# Nanobody interface review: an Oscillospiraceae DUF6673 domain-containing protein

Target sequence: MRINGVELPLDLYDLETAGRVQKALCNLSQELGALERKDVDWCESLREQMGAICRFFDTAFGKGTARRLFGRRQNLRSGYDAVNEFFRAFYEIRSRPDML

Starting nanobody (both chains numbered sequentially): EVQLVESGGGLVQAGGSLRLSCAASGFTISGGWSYWYRQAPGKEREWVAAILRFGFTDYADSVKGRFTISRDNSKNTVYLQMNSLKPEDTAVYYCNVWDVSSGGTLKYYWGQGTQVTVSS

The predicted pose of the binder on its target:
């Protein structure tokens, strides 16, 4: 798949790759869920959300991936756009109306 | 038992409006990633809109400014408000929700779809 001009190889028939992606999705869901329950100021919330997104891509595709996608100036809209693009591409690989 | 049920489709004239609903049961929709897709006859299913955690939304270019995705957590429901409808919007509309269970098991759910027909 290609996100922000970066080619990210994704072979979900490879069991090691599927395992990393599943772990990354689980971590992202848990981190964002925990953050929604925190009582933090909105600026810190934005920073922690971006951190969770960066960790998602690094877990799924390897260390340094988030830096390649977002560079030094991290923007939370760009982070969520990249996550959305991932889910759309992931859907195309795995999707049918009745897929697990 | 997990279900997603779409409703609100129908026949409408061009320029009209419809509001689609996707009601979830068996899991909490606010903890996931919610999408609307559509499929016209003879075409591949295409993404329409997304609502992510913390309320971030995104739209396909073809619907930006006309469609609005929203979520009501108290009703466990995702909505798609469709305004300024065009014949090209004629399709079956599907709700899709992604969730990761506490075992790390990825789950995703599809609704059965609701038909939207826009007459010229």
């Amino acid at each position: 798949m290609r996100i922000n001009g970066v080619e990210l190889p994704l072979d979900l028939y490879d069991l090691e790759t599927a395992g990393r992606v599943q772990k990354a999705l689980c971590n992202l869901s848990q981190e964002l869920g925990a953050l929604e329950r925190k009582d933090v100021d909105w600026c810190e919330s934005l920073r922690e959300q971006m951190g969770a997104i960066c960790r998602f891509f690094d877990t799924a595709f390897g260390k340094g991936t988030a830096r390649r996608l977002f560079g030094r100036r991290q923007n939370l809209r760009s982070g969520y756009d990249a996550v959305n693009e991932f889910f759309r591409a992931f859907y195309e690989i795995r999707s049918r109306p009745d897929m697990l | 038992e997990v279900q997603l049920v779409e409703s609100g489709g129908g026949l409408v004239q061009a320029g009209g409006s419809l509001r689609l609903s996707c009601a979830a049961s068996g899991f909490t929709i606010s903890g996931g990633w919610s999408y609307w897709y559509r499929q016209a006859p003879g075409k591949e299913r295409e993404w329409v809109a997304a609502i992510l955690r913390f309320g971030f939304t995104d739209y396909a270019d073809s619907v930006k400014g006309r469609f609005t995705i929203s979520r009501d957590n108290s009703k466990n429901t995702v909505y798609l408000q469709m305004n300024s409808l065009k014949p090209e919007d004629t399709a079956v509309y599907y709700c899709n929700v992604w969730d990761v269970s506490s075992g790390g098991t990825l789950k995703y759910y599809w609704g059965q779809g609701t038909q939207v027909t826009v007459s010229s």

Every structure and binding outcome described here was computed, not measured.

## The CDR2 loop

Variant 1 made the mutations L52→M and F56→Y in CDR2. L52 had rested against target Y80, and F56 against target L76, R77 and Y80. Predicted affinity increased greatly, and this became the baseline. M52 reached target V83 and N84, while Y56 kept R77 and Y80, added N84 and hydrogen-bonded to D81. A flexible methionine and a ring tipped with a hydroxyl may both have suited this partly polar helix.

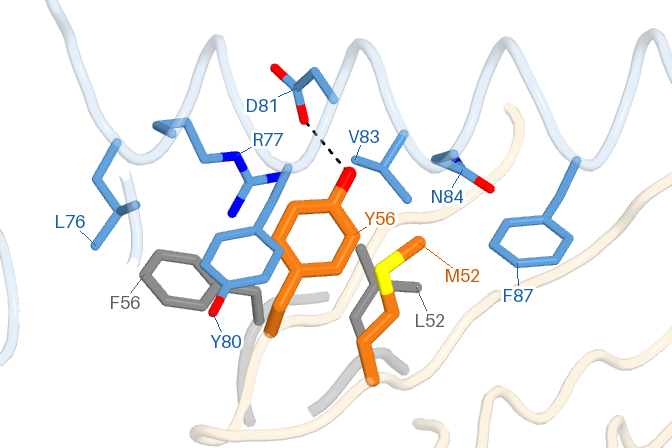
F56→Y and L52→M near target Y80, D81, V83 and N84, with old side chains gray, new ones orange and target residues blue. Dashes in these pictures mark polar contacts in a single prediction; the discussion ignores those that don't recur across predictions.

Variant 2 combined F54→I and T57→V in CDR2. F54 had lain against target L32, L35, E36 and Q49, and the T57 backbone had hydrogen-bonded to target R77. The pair was computed to be strongly unfavorable. I54 kept E36 and Q49 but lost both leucines, and V57 had no lasting contact. Isoleucine may have been too short to cover the hydrophobic patch.

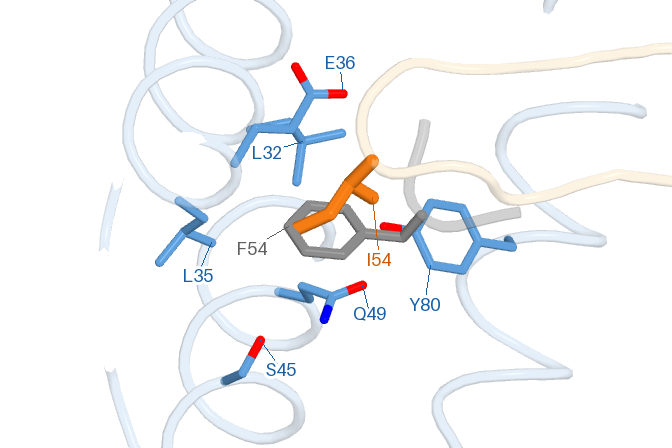
F54→I beside target L32, L35, E36 and Q49.

Variant 3 paired the reversal M52→L with G104→N in CDR3. M52 had touched target V83 and N84, and the G104 backbone had hydrogen-bonded to target Q22. By the model, this variant was less likely to bind. L52 only grazed target Y80 and V83, and N104 brushed Q22 and C26 without the hydrogen bond. Either loss could have been responsible.

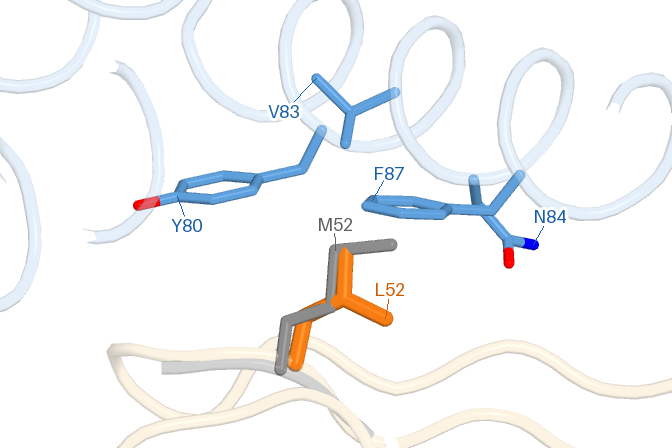
M52→L near target Y80, V83 and N84.

Variant 4 introduced R53→H and G55→N in CDR2. R53 had contacted target L32 and G33 and formed a salt bridge with E36, whereas G55 had no stable partner. The mutations were expected to help, and both entered the baseline. H53 sat against target S29, L32 and E36, and N55 lightly touched E36. The salt bridge was evidently dispensable, perhaps because a compact ring fitted the helix well.

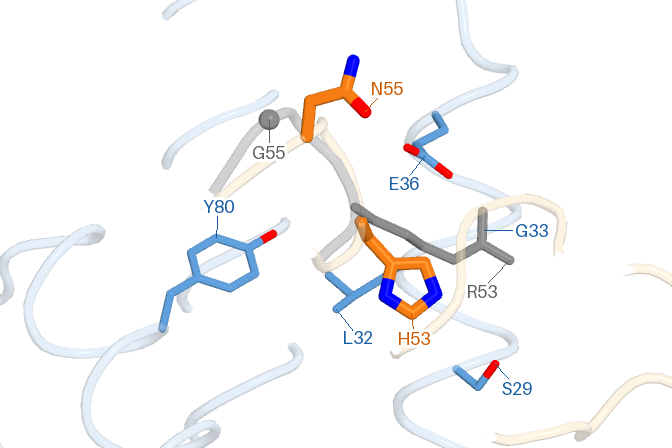
R53→H and G55→N near target S29, L32 and E36.

## The surfaces around target L25 and F90

Variant 5 carried W33→L in CDR1 and L106→H in CDR3. W33 had spanned target L25, L28, S29 and F87, and L106 had touched target Q22 and L25. Predicted affinity decreased sharply. L33 retained only F87, while H106 kept its neighbors and added a hydrogen bond to the target C26 backbone. Losing the broad indole, which bridged separate target helices, seemed the likelier cause.

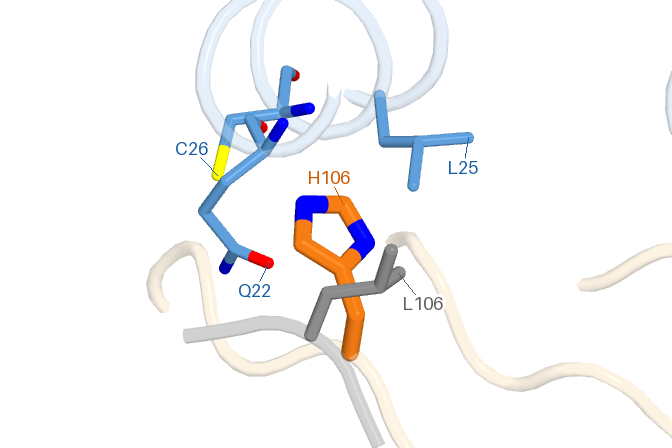
L106→H beside target Q22, L25 and C26.

Variant 6 placed G104→R and Y108→R in CDR3. G104 had offered its backbone to target Q22, and Y108 had leaned on target F90. These mutations were expected to hurt. R104 made only glancing contact with target Q22 and C26, as did R108 with Y91, R94 and S95. Arginine probably replaced the aromatic contact poorly, especially near the positively charged R94.

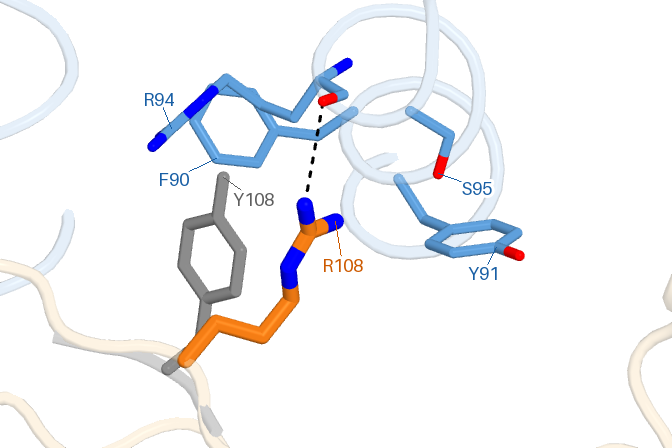
Y108→R near target F90, Y91, R94 and S95.

Variant 7 joined W33→V with H53→L. W33 had bridged target L25, L28 and S29 to F87, and H53 had met target S29, L32 and E36. The model made binding far less likely. V33 touched only F87 and L53 only L32. Binder Y35 gained a hydrogen bond to target N84, but this apparently could not offset the surface that the smaller side chains left uncovered.

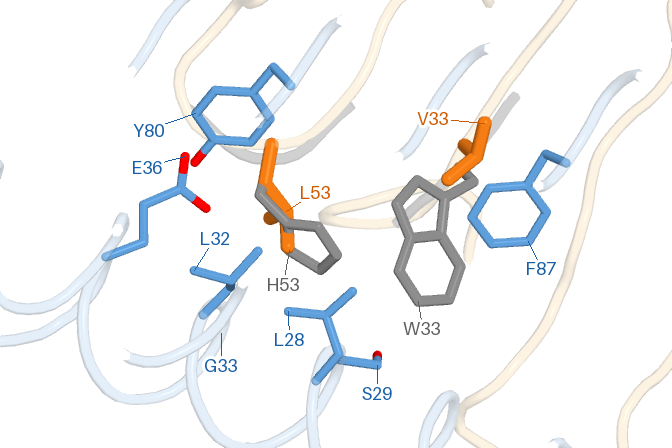
H53→L and W33→V near target L28, S29, L32, E36 and F87.

Variant 8 removed hydroxyls through Y56→F and Y108→F. In this baseline, Y56 had contacted target R77 and Y80, and Y108 target F90. The result was computed to be unfavorable. F56 kept its partners and added target L76, while F108 moved from F90 to R94. Leaving F90 may have mattered, as may losing a polar group at 56.

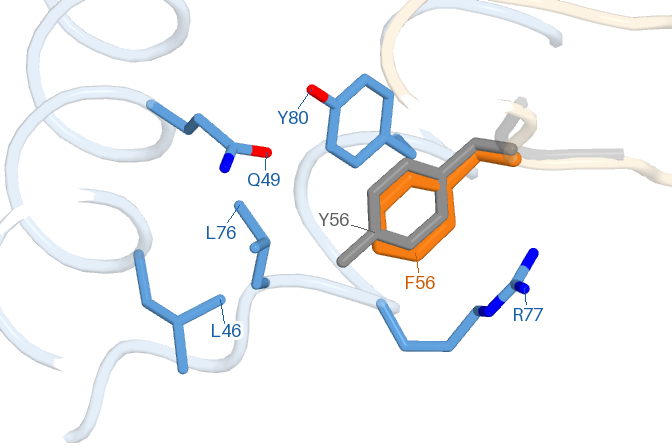
Y56→F beside target L76, R77 and Y80.

Variant 9 made G103→S and Y108→W in CDR3. G103 had made no persistent contact, and Y108 had rested on target F90. Predicted affinity increased, and the baseline took up both mutations. S103 stayed clear of the target, while W108 held F90 and extended to S95. The larger ring was a plausible source of the gain, though serine could have influenced the loop's shape.

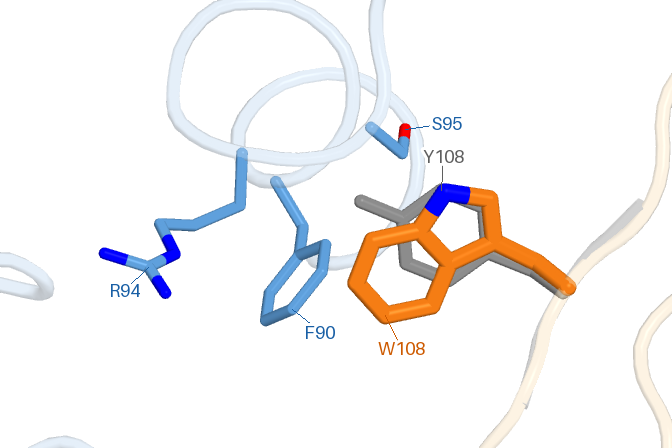
Y108→W near target F90, R94 and S95.

## Target F87 and the neighboring loops

Variant 10 changed CDR1 with G31→D and Y35→L. G31 had skimmed target E36, and binder Y35 had pressed against target F87. This combination was expected to hurt considerably. Neither new residue held a contact, and the framework salt bridge from binder E44 to target R96 disappeared. Leucine probably fell short of F87, and aspartate may have been repelled by E36.

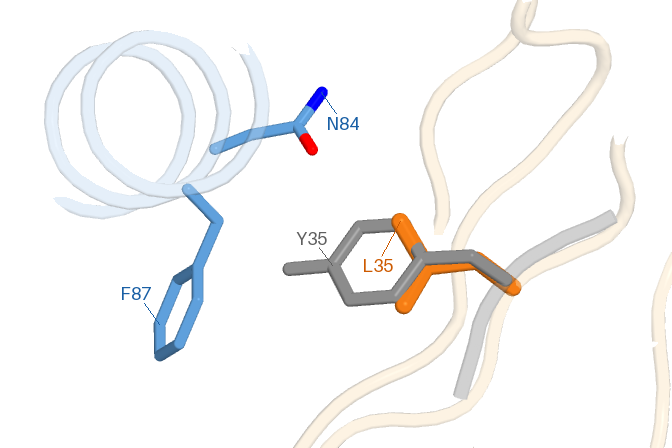
Y35→L near target N84 and F87.

Variant 11 combined S34→M in CDR1 with G104→N. Neither original residue consistently touched the target in this baseline. Binding became less likely, by the model. The replacements made no direct contacts either, but binder W33 lost target L25 and binder Y35 lost target F87, while polar contacts formed in CDR2. An indirect shift in loop shape or pose was possible, but the cause remained unclear.

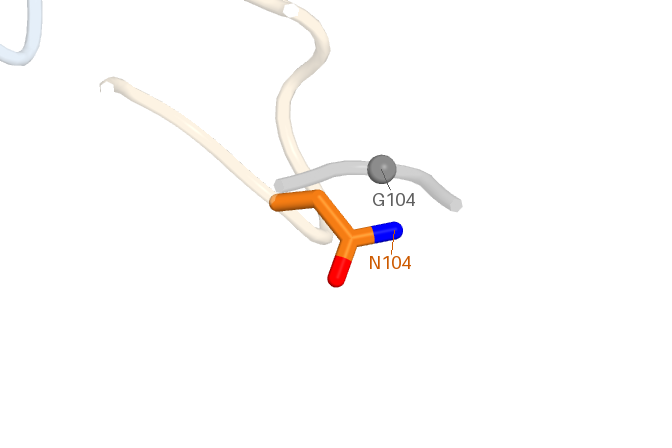
G104→N, with the old binder overlaid on the new pose and no target residue near enough to draw.

Variant 12 brought together H53→F and W98→L in CDR3. H53 had lain along target S29, L32 and E36, and W98 across target F87 and F90. Predicted affinity showed a large decrease. F53 traded E36 for G33, and L98 kept F87 but lost F90. Leucine likely covered less of the aromatic patch, and phenylalanine lacked histidine's polarity near E36.

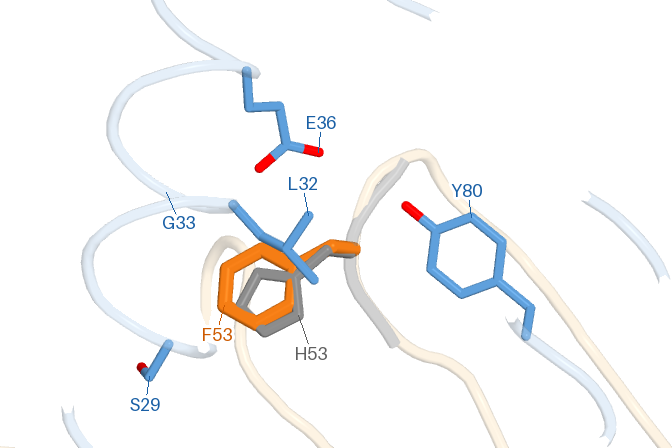
H53→F beside target S29, L32, G33 and E36.

Variant 13 carried G31→I and Y35→R. G31 had been at the fringe of target E36, and binder Y35 had contacted target F87. The pair was computed to be unfavorable. The I31 backbone hydrogen-bonded to target S29, and R35 kept F87 while hydrogen-bonding to target N84. These added contacts did not explain the decline, though partly burying a charge could have been costly.

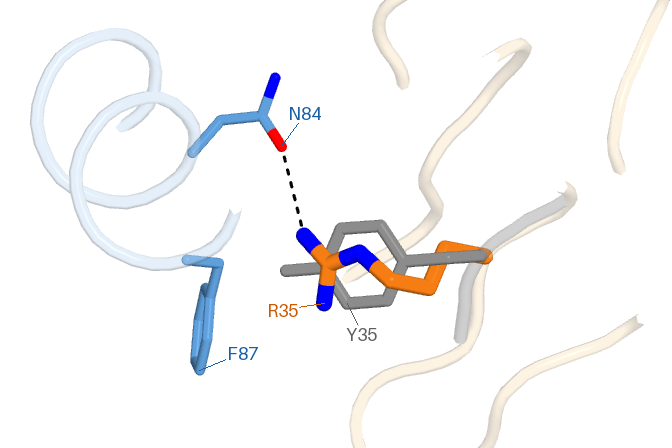
Y35→R near target N84 and F87.

## The aromatic contacts of CDR2 and CDR3

Variant 14 made Y56→A and the reversal W108→Y. Y56 had lain against target R77 and Y80 and hydrogen-bonded to D81, while W108 had covered target F90 and S95. The variant was much less likely to bind, by the model. A56 retained only Y80, and Y108 shifted to target R94. Shrinking both side chains probably removed useful packing at separate sites.

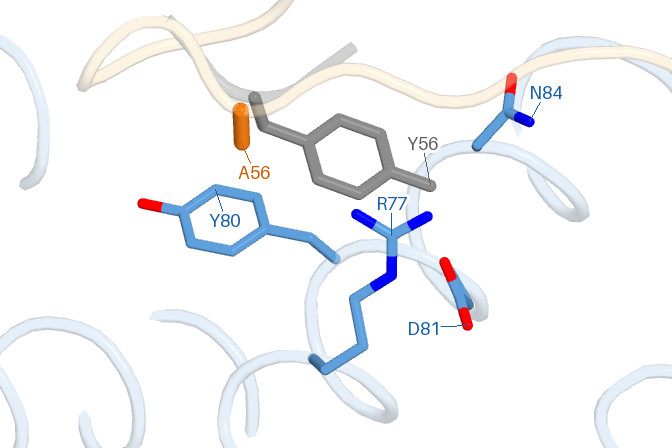
Y56→A near target R77, Y80 and D81.

Variant 15 paired Y35→V with F54→L. Binder Y35 had touched target F87, and F54 had contacted target L35, E36 and Q49. Predicted affinity decreased steeply. V35 no longer reached the target, and L54 lost L35 despite keeping a backbone hydrogen bond to E36. As with earlier aliphatic replacements at these positions, hydrophobicity seemed insufficient without the ring's reach.

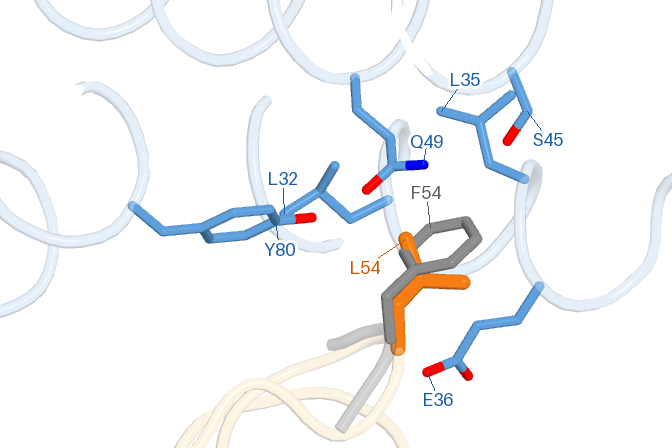
F54→L beside target L35, E36 and Q49.

Variant 16 combined Y56→F with W108→Y. The Y56 hydroxyl had been available to hydrogen-bond with target D81, and W108 had touched target F90 and S95. The mutations were expected to hurt. F56 exchanged D81 for target L76, and Y108 kept only S95. The decline was milder than with alanine at 56 in variant 14, suggesting that the ring itself was valuable.

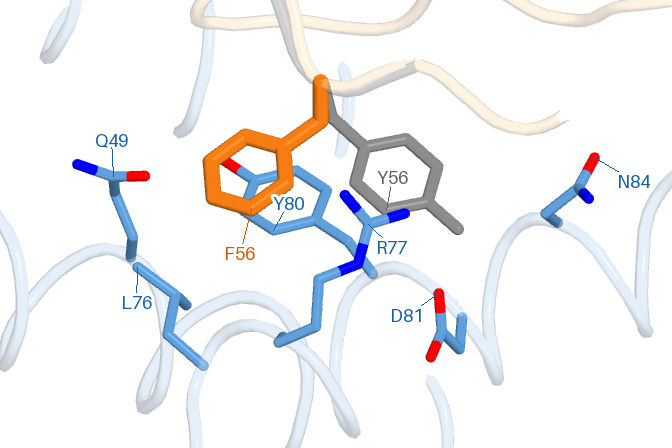
Y56→F near target L76, R77, Y80 and D81.

Variant 17 introduced W98→R and T105→L in CDR3. W98 had spanned target F87 and F90, while T105 had only brushed target C26. The computed effect was highly unfavorable. R98 retained F87 alone, and L105 grazed target Q22. Like leucine before it, arginine at 98 lost F90, pointing to a need for a broad aromatic face.

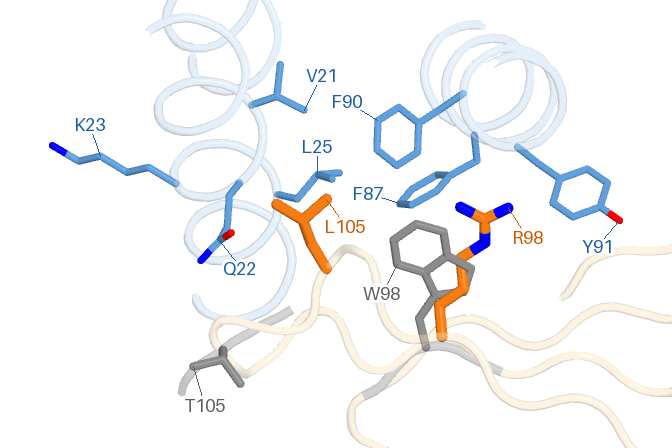
W98→R and T105→L near target Q22, F87 and F90.

Variant 18 made A50→E and Y56→F in CDR2. A50 had made faint contact with target N84, and Y56 had engaged target R77, Y80 and D81. Predicted affinity decreased markedly. E50 hydrogen-bonded to N84 and formed a salt bridge with target R88, while F56 again lost D81. The new bonds may not have repaid the cost of removing water from a carboxylate.

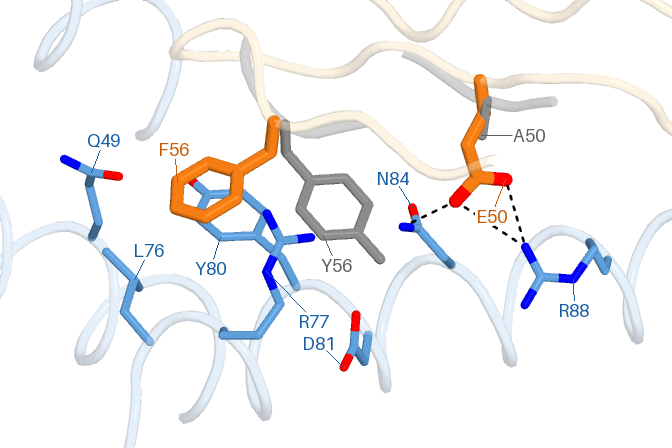
Y56→F and A50→E near target Y80, D81, N84 and R88.

Variant 19 joined T57→N with L106→Q. The T57 backbone had hydrogen-bonded to target R77, and L106 had rested against target Q22 and L25. The pair was expected to hurt badly. N57 preserved its hydrogen bond, while Q106 bonded to the Q22 backbone but lost L25. Giving up that hydrophobic contact may have contributed, as may changing the side chain at 57.

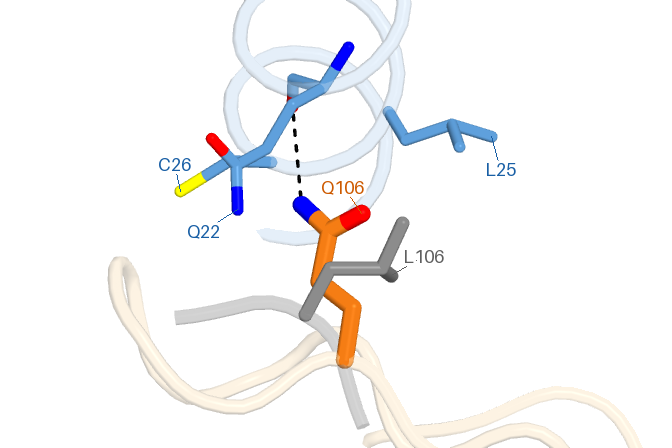
L106→Q beside target Q22, L25 and C26.

## The interface as a whole

The best design was variant 9, carrying L52→M, R53→H, G55→N, F56→Y, G103→S and Y108→W. Its predicted affinity was far above that of the start, and its interface was modelled with confidence.

Final sequence: EVQLVESGGGLVQAGGSLRLSCAASGFTISGGWSYWYRQAPGKEREWVAAIMHFNYTDYADSVKGRFTISRDNSKNTVYLQMNSLKPEDTAVYYCNVWDVSSSGTLKWYWGQGTQVTVSS

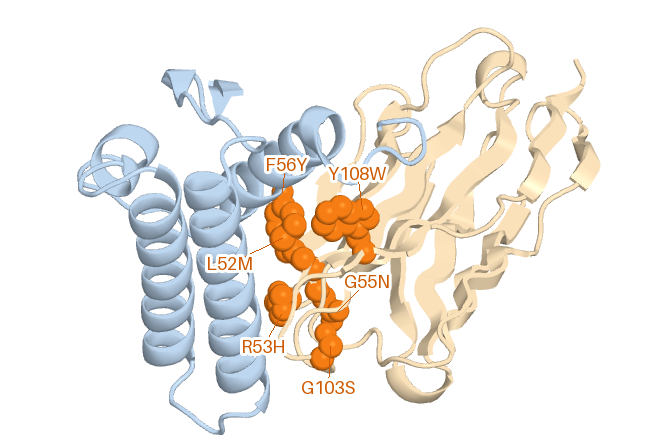
The final complex, with the target pale blue, the binder pale orange and side chains that differ from the start as orange spheres.

Mutations came in pairs, so individual preferences remained inferences. The predictions favored large aromatics over the target's hydrophobic surfaces: binder W33 between target L25, L28 and F87, binder Y35 on F87, W98 across F87 and F90, and W108 on F90. In CDR2 they favored F54 reaching target L35, flexible M52 against V83 and N84, a compact polar ring at 53 near E36, and Y56 offering its ring to Y80 and its hydroxyl to D81. They also supported keeping binder L106 against target L25, along with T57 and G104.

The predictions argued against shrinking these aromatics, placing arginine at binder positions 35, 98 or 108, or putting glutamate at 50. New hydrogen bonds and salt bridges repeatedly failed to rescue a variant, so the model favored preserving broad aromatic coverage before adding polar contacts.